The target was an AsnC family transcriptional regulator from Peribacillus.

Target sequence: MKSSEKELFDDIDYRILECIQSVNNISNTQIAEIVNLSAPAVHTRLKKIASQGIIDKQVAILNQQRLGFDLLCYVYMSTDIHREEELRILEDQLINIDEILECHSLTGEFDYLMKIVVRDRRELAQFIRKLNKMKVTRIQTNLSLREVKSTTALPIKGEF

Starting minibinder sequence: MYSLTLSTEKRDGEYYARLEYELDGEIGEYEVSADGDAFDDLVELAESVFRRIRASDERRRRRR

The predicted pose of the binder on its target:
Amino acid sequence: MKSSEKELFDDIDYRILECIQSVNNISNTQIAEIVNLSAPAVHTRLKKIASQGIIDKQVAILNQQRLGFDLLCYVYMSTDIHREEELRILEDQLINIDEILECHSLTGEFDYLMKIVVRDRRELAQFIRKLNKMKVTRIQTNLSLREVKSTTALPIKGEF
Amino acid sequence: MYSLTLSTEKRDGEYYARLEYELDGEIGEYEVSADGDAFDDLVELAESVFRRIRASDERRRRRR
């Protein structure tokens, strides 16, 4: 499968991608120094990469604890909903809950896994009550004790 | 010490909340109705246990 990707991206393109996913707030000039190109050449390659949809989004990652979100929780949820229309309504409700940072439909024992942030125990209780009103059958909440690793970087160093 | 799970389950049309934990040999197991004030007390207990676990984890790591 790599042969078609090599025709679209060369080793320098992959090195540029590694820079932008690994180095905080990196500029085109800084990328150019690392990959031995001019800044205009880096700019041209970045426009190509962006036009192909490789970069999903560019956002700052904020410090959760410094902003007062004291509890990070992983919530597993099961539902007895089986109709496609009702599932779509449930998922639309989940999308609109700001405390949910991620929600994944699962292939296992639980139907969904959610990563949520709340400020305190009161907000946690309110969140669980909100889910209970959505025809759920089981919720399991585990609190994150310590963040051992958190990265958005894809393992692409082997491509270059 | 080192487990803490808060769960909710629907049984016969009603929701029950359950807290299970283990901390330094202390074992807790509680179940209440999820629809009343006892649920808020259960979540408060869960947070209290969580903070104790976190403090213990931090002390153990500093000794290493």
């Amino acid at each position: 499968m790599k042969s078609s990707e090599k025709e679209l991206f060369d080793d320098i393109d992959y090195r540029i991608l590694e820079c932008i996913q690994s180095v905080n707030n990196i500029s085109n000039t800084q990328i150019a120094e690392i990959v031995n190109l001019s800044a205009p050449a880096v700019h041209t390659r970045l426009k190509k990469i962006a036009s192909q949809g490789i970069i999903d989004k560019q956002v700052a990652i904020l410090n959760q604890q410094r902003l007062g979100f004291d509890l990070l929780c992983y919530v597993y949820m099961s539902t007895d909903i089986h109709r496609e229309e009702e599932l779509r309504i449930l998922e639309d409700q989940l999308i609109n809950i700001d405390e949910i940072l991620e929600c994944h439909s699962l292939t296992g024992e639980f139907d969904y896994l959610m990563k949520i942030v709340v400020r305190d125990r009161r907000e946690l209780a309110q969140f669980i009550r909100k889910l209970n009103k959505m025809k759920v059958t089981r919720i399991q909440t585990n609190l994150s004790l310590r963040e051992v690793k958190s990265t958005t970087a894809l393992p692409i160093k082997g491509e270059f | 010490m080192y487990s803490l799970t808060l769960s909710t389950e629907k049984r016969d049309g009603e929701y029950y909340a359950r807290l299970e934990y283990e901390l330094d040999g202390e074992i807790g197991e509680y179940e209440v109705s999820a629809d009343g004030d006892a649920f808020d007390d259960l979540v408060e207990l869960a947070e209290s246990v969580f903070r104790r676990i976190r403090a213990s984890d931090e002390r153990r790591r500093r000794r290493r």

Every structure and every effect on binding described here was a computational prediction, not a measurement.

The binder bearing F50E was predicted to perform far worse than the template, the best design so far and at this point the starting sequence. Phe50, on the binder's helix, had rested against target Leu71, Leu143, Ser144 and Leu145. With glutamate there, no reliable bound arrangement emerged, probably because a charged group was poorly suited to this leucine-rich patch.

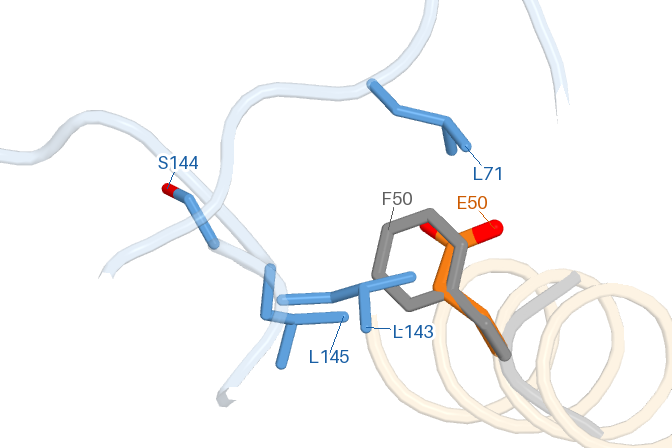
F50E beside target Leu71, Leu143, Ser144 and Leu145, with the old side chain in gray, the new one in orange and target residues in blue. Here and below, any dashes link polar atoms that lie close in one sampled model; only those that persist from model to model count as bonds in the text.

For L4N+R54L+R61Y, the predicted outcome relative to the template was a loss. In the binder's first strand, Leu4 had formed a backbone hydrogen bond to target Asn142, whereas Asn4 only grazed Thr141 and Asn142. On the helix, Leu54 kept the contact with target Leu145, and Tyr61 still lay against target Arg146 while removing a pairing of like charges. The lost strand bond was a plausible cause, although the three mutations were not separated.

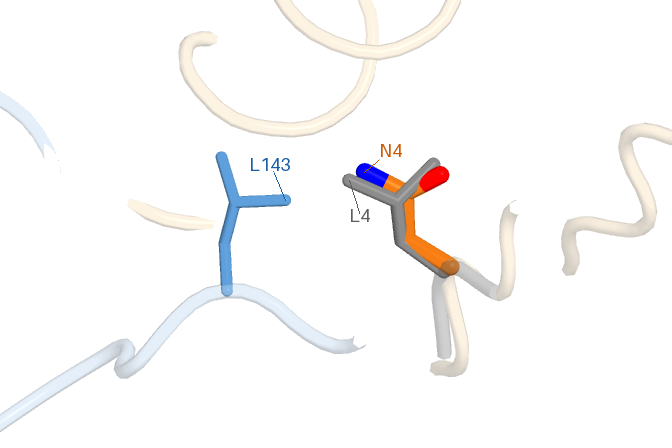
L4N, shown with target Leu143.

The model estimated that T8Y diminished binding. Tyr8 preserved the first strand's backbone pairing with target Ile139, added packing against Ile128, Asn132 and Ile139, and hydrogen-bonded to Asn132. However, binder Tyr15 lost its contact with target Val136 and its bond to the Asn132 backbone, and binder Gly36 lost its backbone bond to target Arg129. The bulky ring appeared to make its contacts at its neighbors' expense.

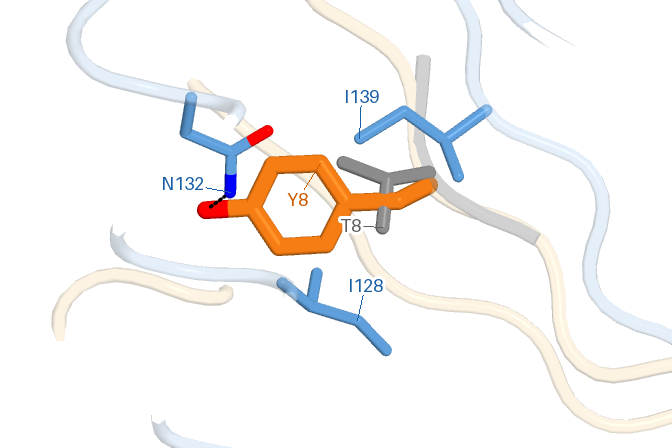
T8Y with target Ile128, Asn132 and Ile139.

Once F50Y was made, the binder was predicted to grip the target about as tightly as the template did. Tyrosine met the same four target residues as phenylalanine and added a hydrogen bond to the Ser144 backbone. The ring seemed to be what mattered, with the new bond perhaps only repaying the cost of taking the hydroxyl out of water. The template kept Phe50.

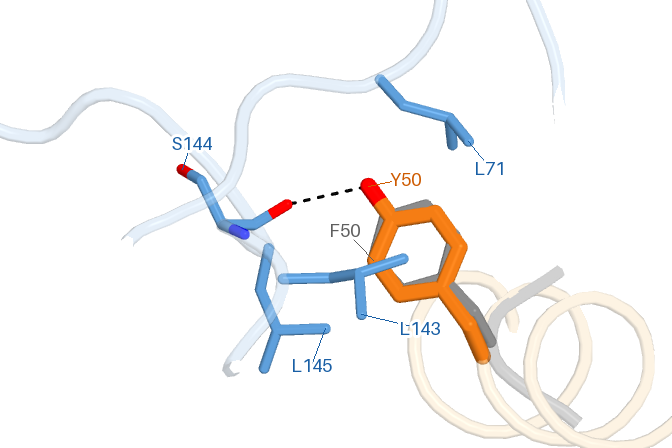
F50Y among target Leu71, Leu143, Ser144 and Leu145.

F39I was expected to weaken the complex greatly. Phe39, on the binder's helix, had covered Ala125, Ile128 and Arg129 of a target helix, and isoleucine reached only the last two. Binder Tyr15 also lost its packing and hydrogen bond with target Asn132, and Gly36 its bond to target Arg129. Hydrophobicity alone was apparently insufficient where a broad, flat ring had fitted.

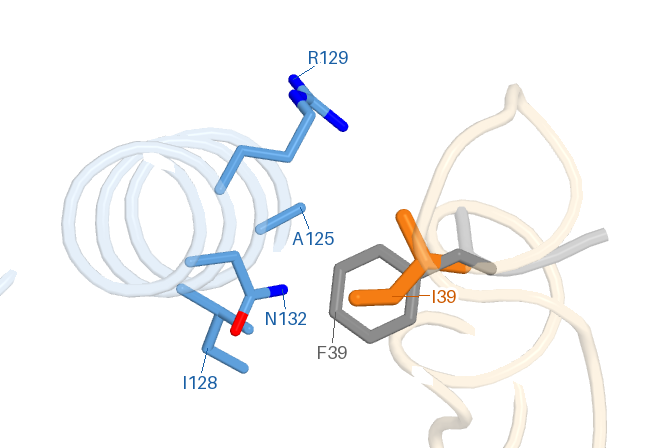
F39I with target Ala125, Ile128, Arg129 and Asn132.

The variant bearing L6R fell far below the template in predicted binding. Leu6, in the first strand, had paired backbone to backbone with target Thr141, but with arginine the complex could not be modelled with confidence. Since the original bond involved only the main chain, the likely problem was fitting a long, charged side chain into largely nonpolar surroundings.

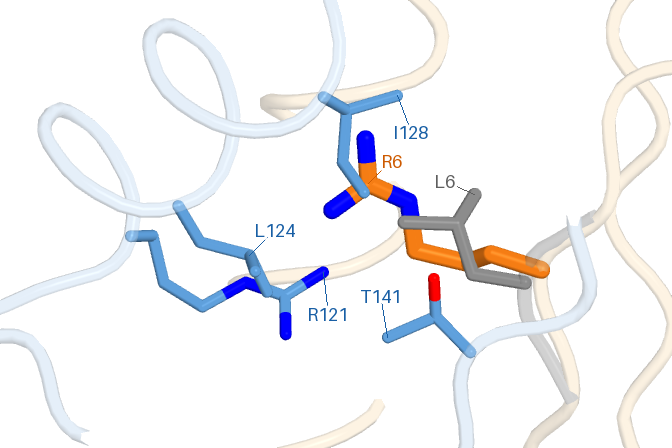
L6R near target Arg121, Leu124, Ile128 and Thr141.

The computed outcome for A46F, compared with the template, was a gain. Ala46, on the binder's helix, had made no consistent contact with the target, whereas phenylalanine reached Leu124, Thr141 and Leu143. The ring probably filled vacant, mostly nonpolar space between the target's helix and strand. This variant became the template.

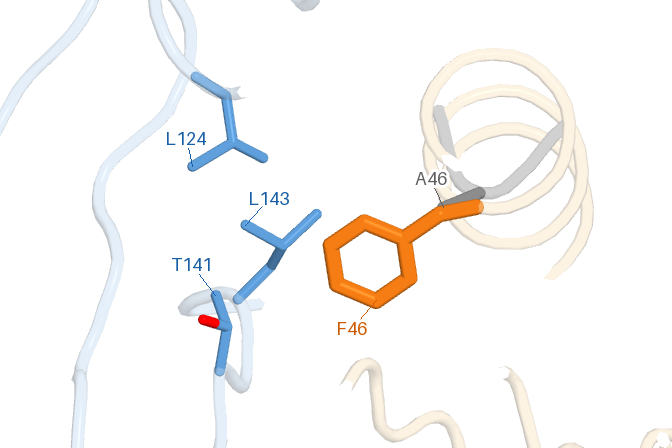
A46F with target Leu124, Thr141 and Leu143.

The model estimated that S7T+K10R+I53M boosted binding. In the first strand, Ser7 had touched target Gln140, while Thr7 touched Arg138 instead. Arg10 retained the lysine's backbone pairing and packing with target Thr137, and added a salt bridge to Asp80 and a hydrogen bond to the Lys135 backbone. On the helix, Met53 lay against target Leu145 as isoleucine had. Arginine's extra polar contacts may have helped, but no mutation could be credited alone. All three were carried forward.

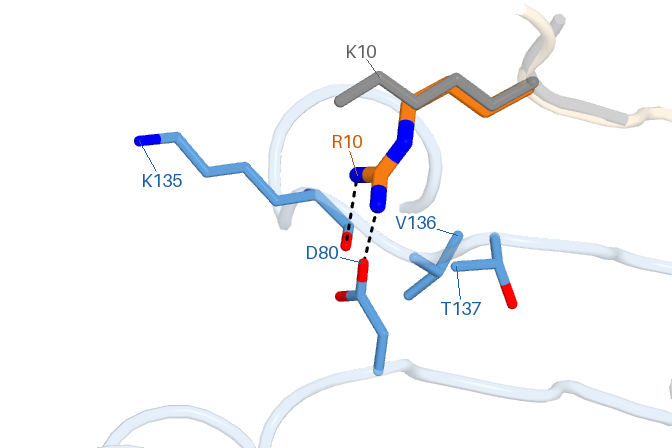
K10R with target Asp80, Lys135, Val136 and Thr137.

With Y15S+F46L+F50Q, the binder was predicted to hold the target more loosely than the template did. Tyr15, in the second strand, had packed against target Asn132 and bonded to the backbones of Asn132 and Val136; serine made no lasting contact. Leu46 and Gln50 each packed only against target Leu143, although Gln50 also bonded to the Ser144 backbone. Binder Thr8 gained a bond to target Asn132, but Arg10 lost its Asp80 salt bridge and Thr137 packing, and Met53 left Leu145. Removing three rings together probably cost too much packing, though their separate shares remained unknown.

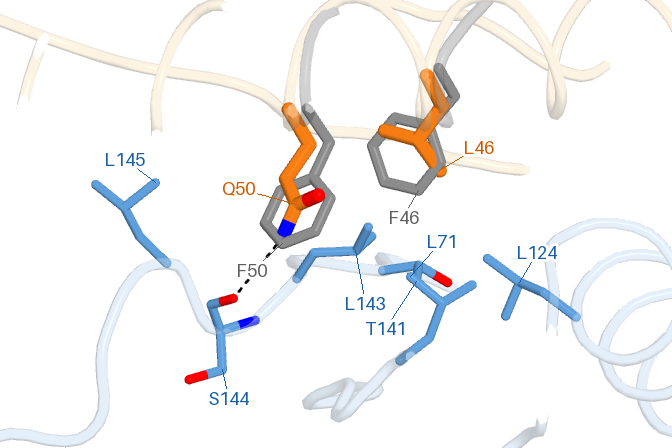
F50Q and F46L with target Leu71, Leu124, Thr141, Leu143, Ser144 and Leu145.

T8E was expected to leave the strength of the complex essentially unchanged. Glu8 kept the backbone pairing with target Ile139 and touched Ile128, while binder Thr7 shifted from target Arg138 to Gln140. Position 8 thus seemed to accept a flexible side chain, even a charged one, more readily than a large ring. Thr8 was retained.

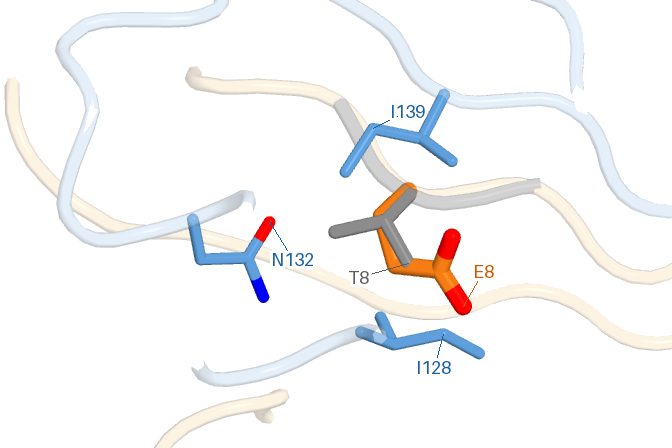
T8E with target Ile128, Asn132 and Ile139.

The binder bearing L6A underperformed the template in the predictions. The backbone pairing with target Thr141 survived and binder Thr7 moved onto target Gln140, but binder Val43 lost its contact with target Leu124. Taken with the arginine result, this suggested that leucine supplied nonpolar bulk that supported the neighboring helix against the target.

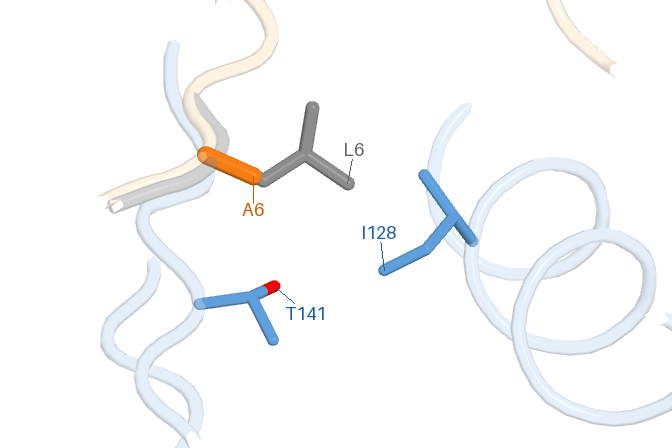
L6A near target Ile128 and Thr141.

For F39Q, the modelled outcome against the template was a loss. Glutamine only brushed target Ile128, Arg129 and Asn132, giving up the ring's packing on that helix, and the bond from binder Gly36 to target Arg129 again disappeared. Neither a branched aliphatic nor a polar side chain appeared able to replace the aromatic surface.

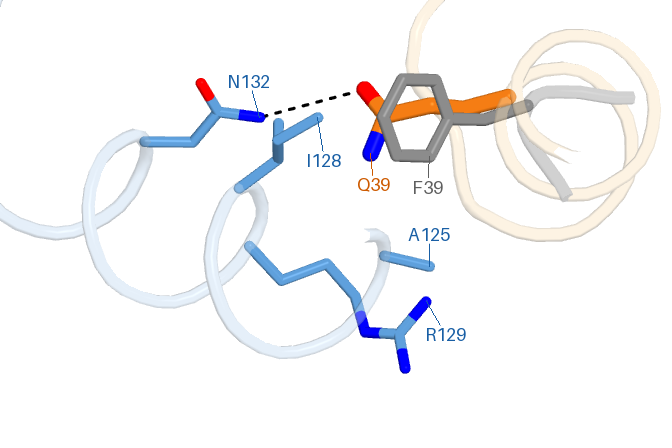
F39Q with target Ala125, Ile128, Arg129 and Asn132.

The model estimated that Y15I improved binding. Isoleucine still packed against target Asn132 but could not make the tyrosine's hydrogen bonds. Instead, binder Thr8 bonded to Asn132 and Arg10 to its backbone, with Arg10 giving up the salt bridge to target Asp80. The smaller side chain may have let the first strand engage Asn132 while preserving the packing that serine had lacked. Ile15 entered the template.

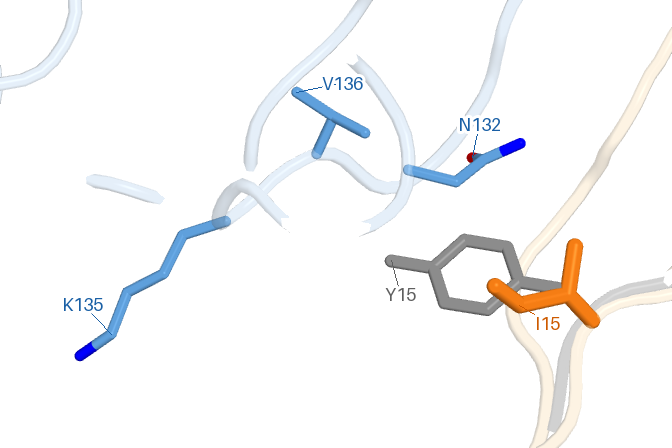
Y15I with target Asn132, Lys135 and Val136.

After D40N, the binder's predicted grip was about the same as the template's. On the helix, the salt bridge from Asp40 to target Arg129 became a neutral hydrogen bond. A polar partner seemed sufficient for this arginine, and the template kept Asp40.

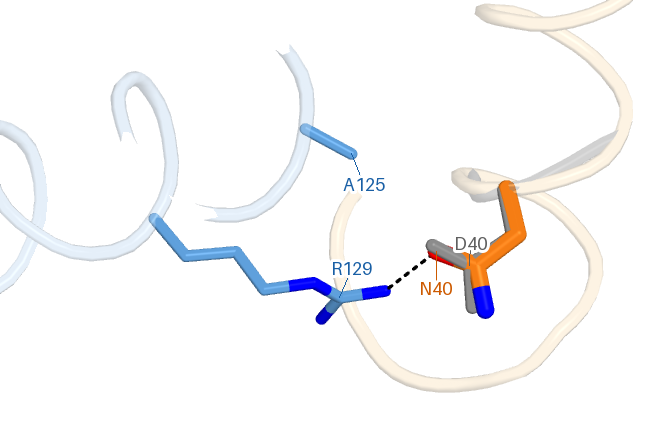
D40N with target Ala125 and Arg129.

R54K was expected to make no appreciable difference to the complex. Lysine lay against target Leu145 just as arginine had, presumably because both offer a long aliphatic stem ending in a positive charge. The mutation was not adopted.

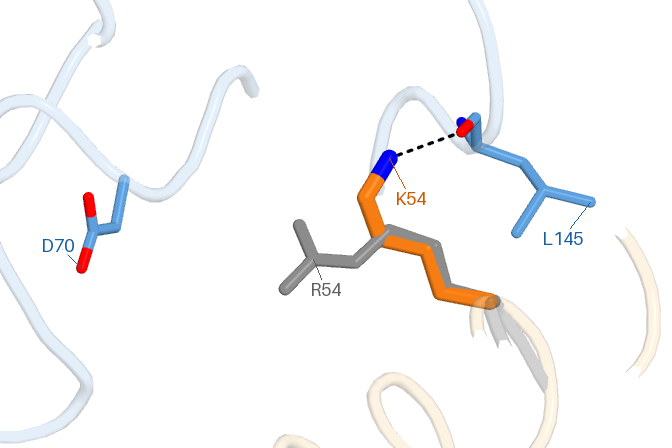
R54K with target Asp70 and Leu145.

The variant bearing R10H was predicted to perform like the template. Arg10 had been bonding to the backbones of target Asn132 and Val136. Histidine instead packed against both and hydrogen-bonded to Asn132, while keeping the backbone pairing and packing with Thr137. One set of contacts apparently compensated for the other, and Arg10 remained.

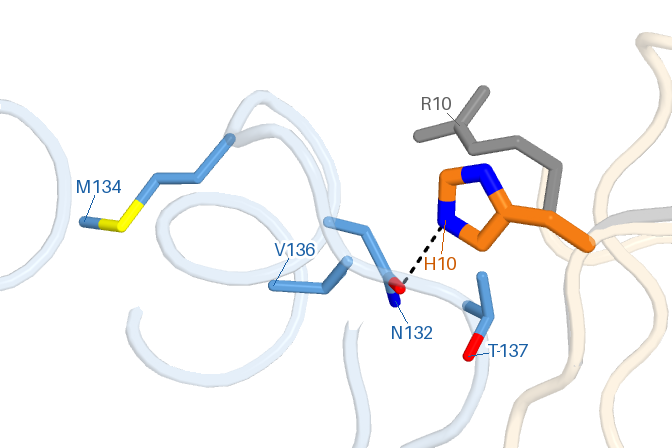
R10H with target Asn132, Met134, Val136 and Thr137.

The best design overall carried S7T+K10R+Y15I+A46F+I53M and was predicted to bind far better than the starting sequence.

Final sequence: MYSLTLTTERRDGEIYARLEYELDGEIGEYEVSADGDAFDDLVELFESVFRRMRASDERRRRRR

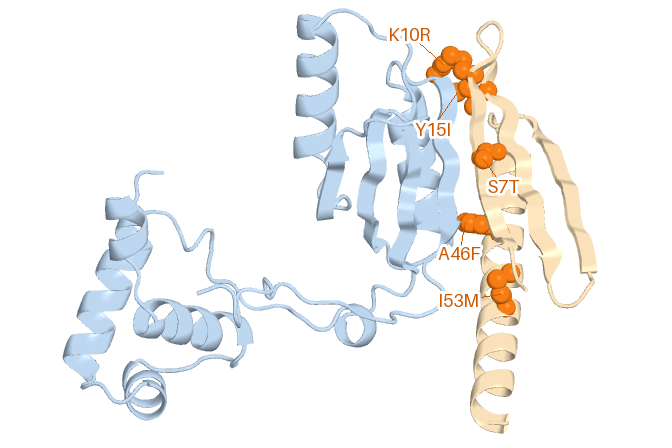
The whole final complex, with the target in pale blue, the binder in pale orange and the side chains that differ from the start as orange spheres.

The predictions favored a binder that paired a strand with the target and laid a helix beside it. Binder positions 6, 8 and 10 paired with the backbones of target Thr141, Ile139 and Thr137, and position 4 bonded to Asn142. Position 6 favored leucine, position 8 accepted threonine or glutamate, and position 10 accepted arginine or histidine. In the second strand, isoleucine was preferred to tyrosine at position 15, against target Asn132.

On the helix, the predictions favored three aromatic side chains: Phe39 over target Ala125, Ile128 and Arg129; Phe46 against Leu124, Thr141 and Leu143; and phenylalanine or tyrosine at position 50 against Leu71, Leu143, Ser144 and Leu145. Around these, binder Glu44 and Glu47 formed salt bridges with target Arg121, and Asp57 with Arg146, although their importance was not tested. Positions 40 and 54 tolerated conservative changes. The predictions argued against charge at positions 6 and 50, shrinking Leu6, removing the ring at position 39, and crowding position 8 with a bulky aromatic.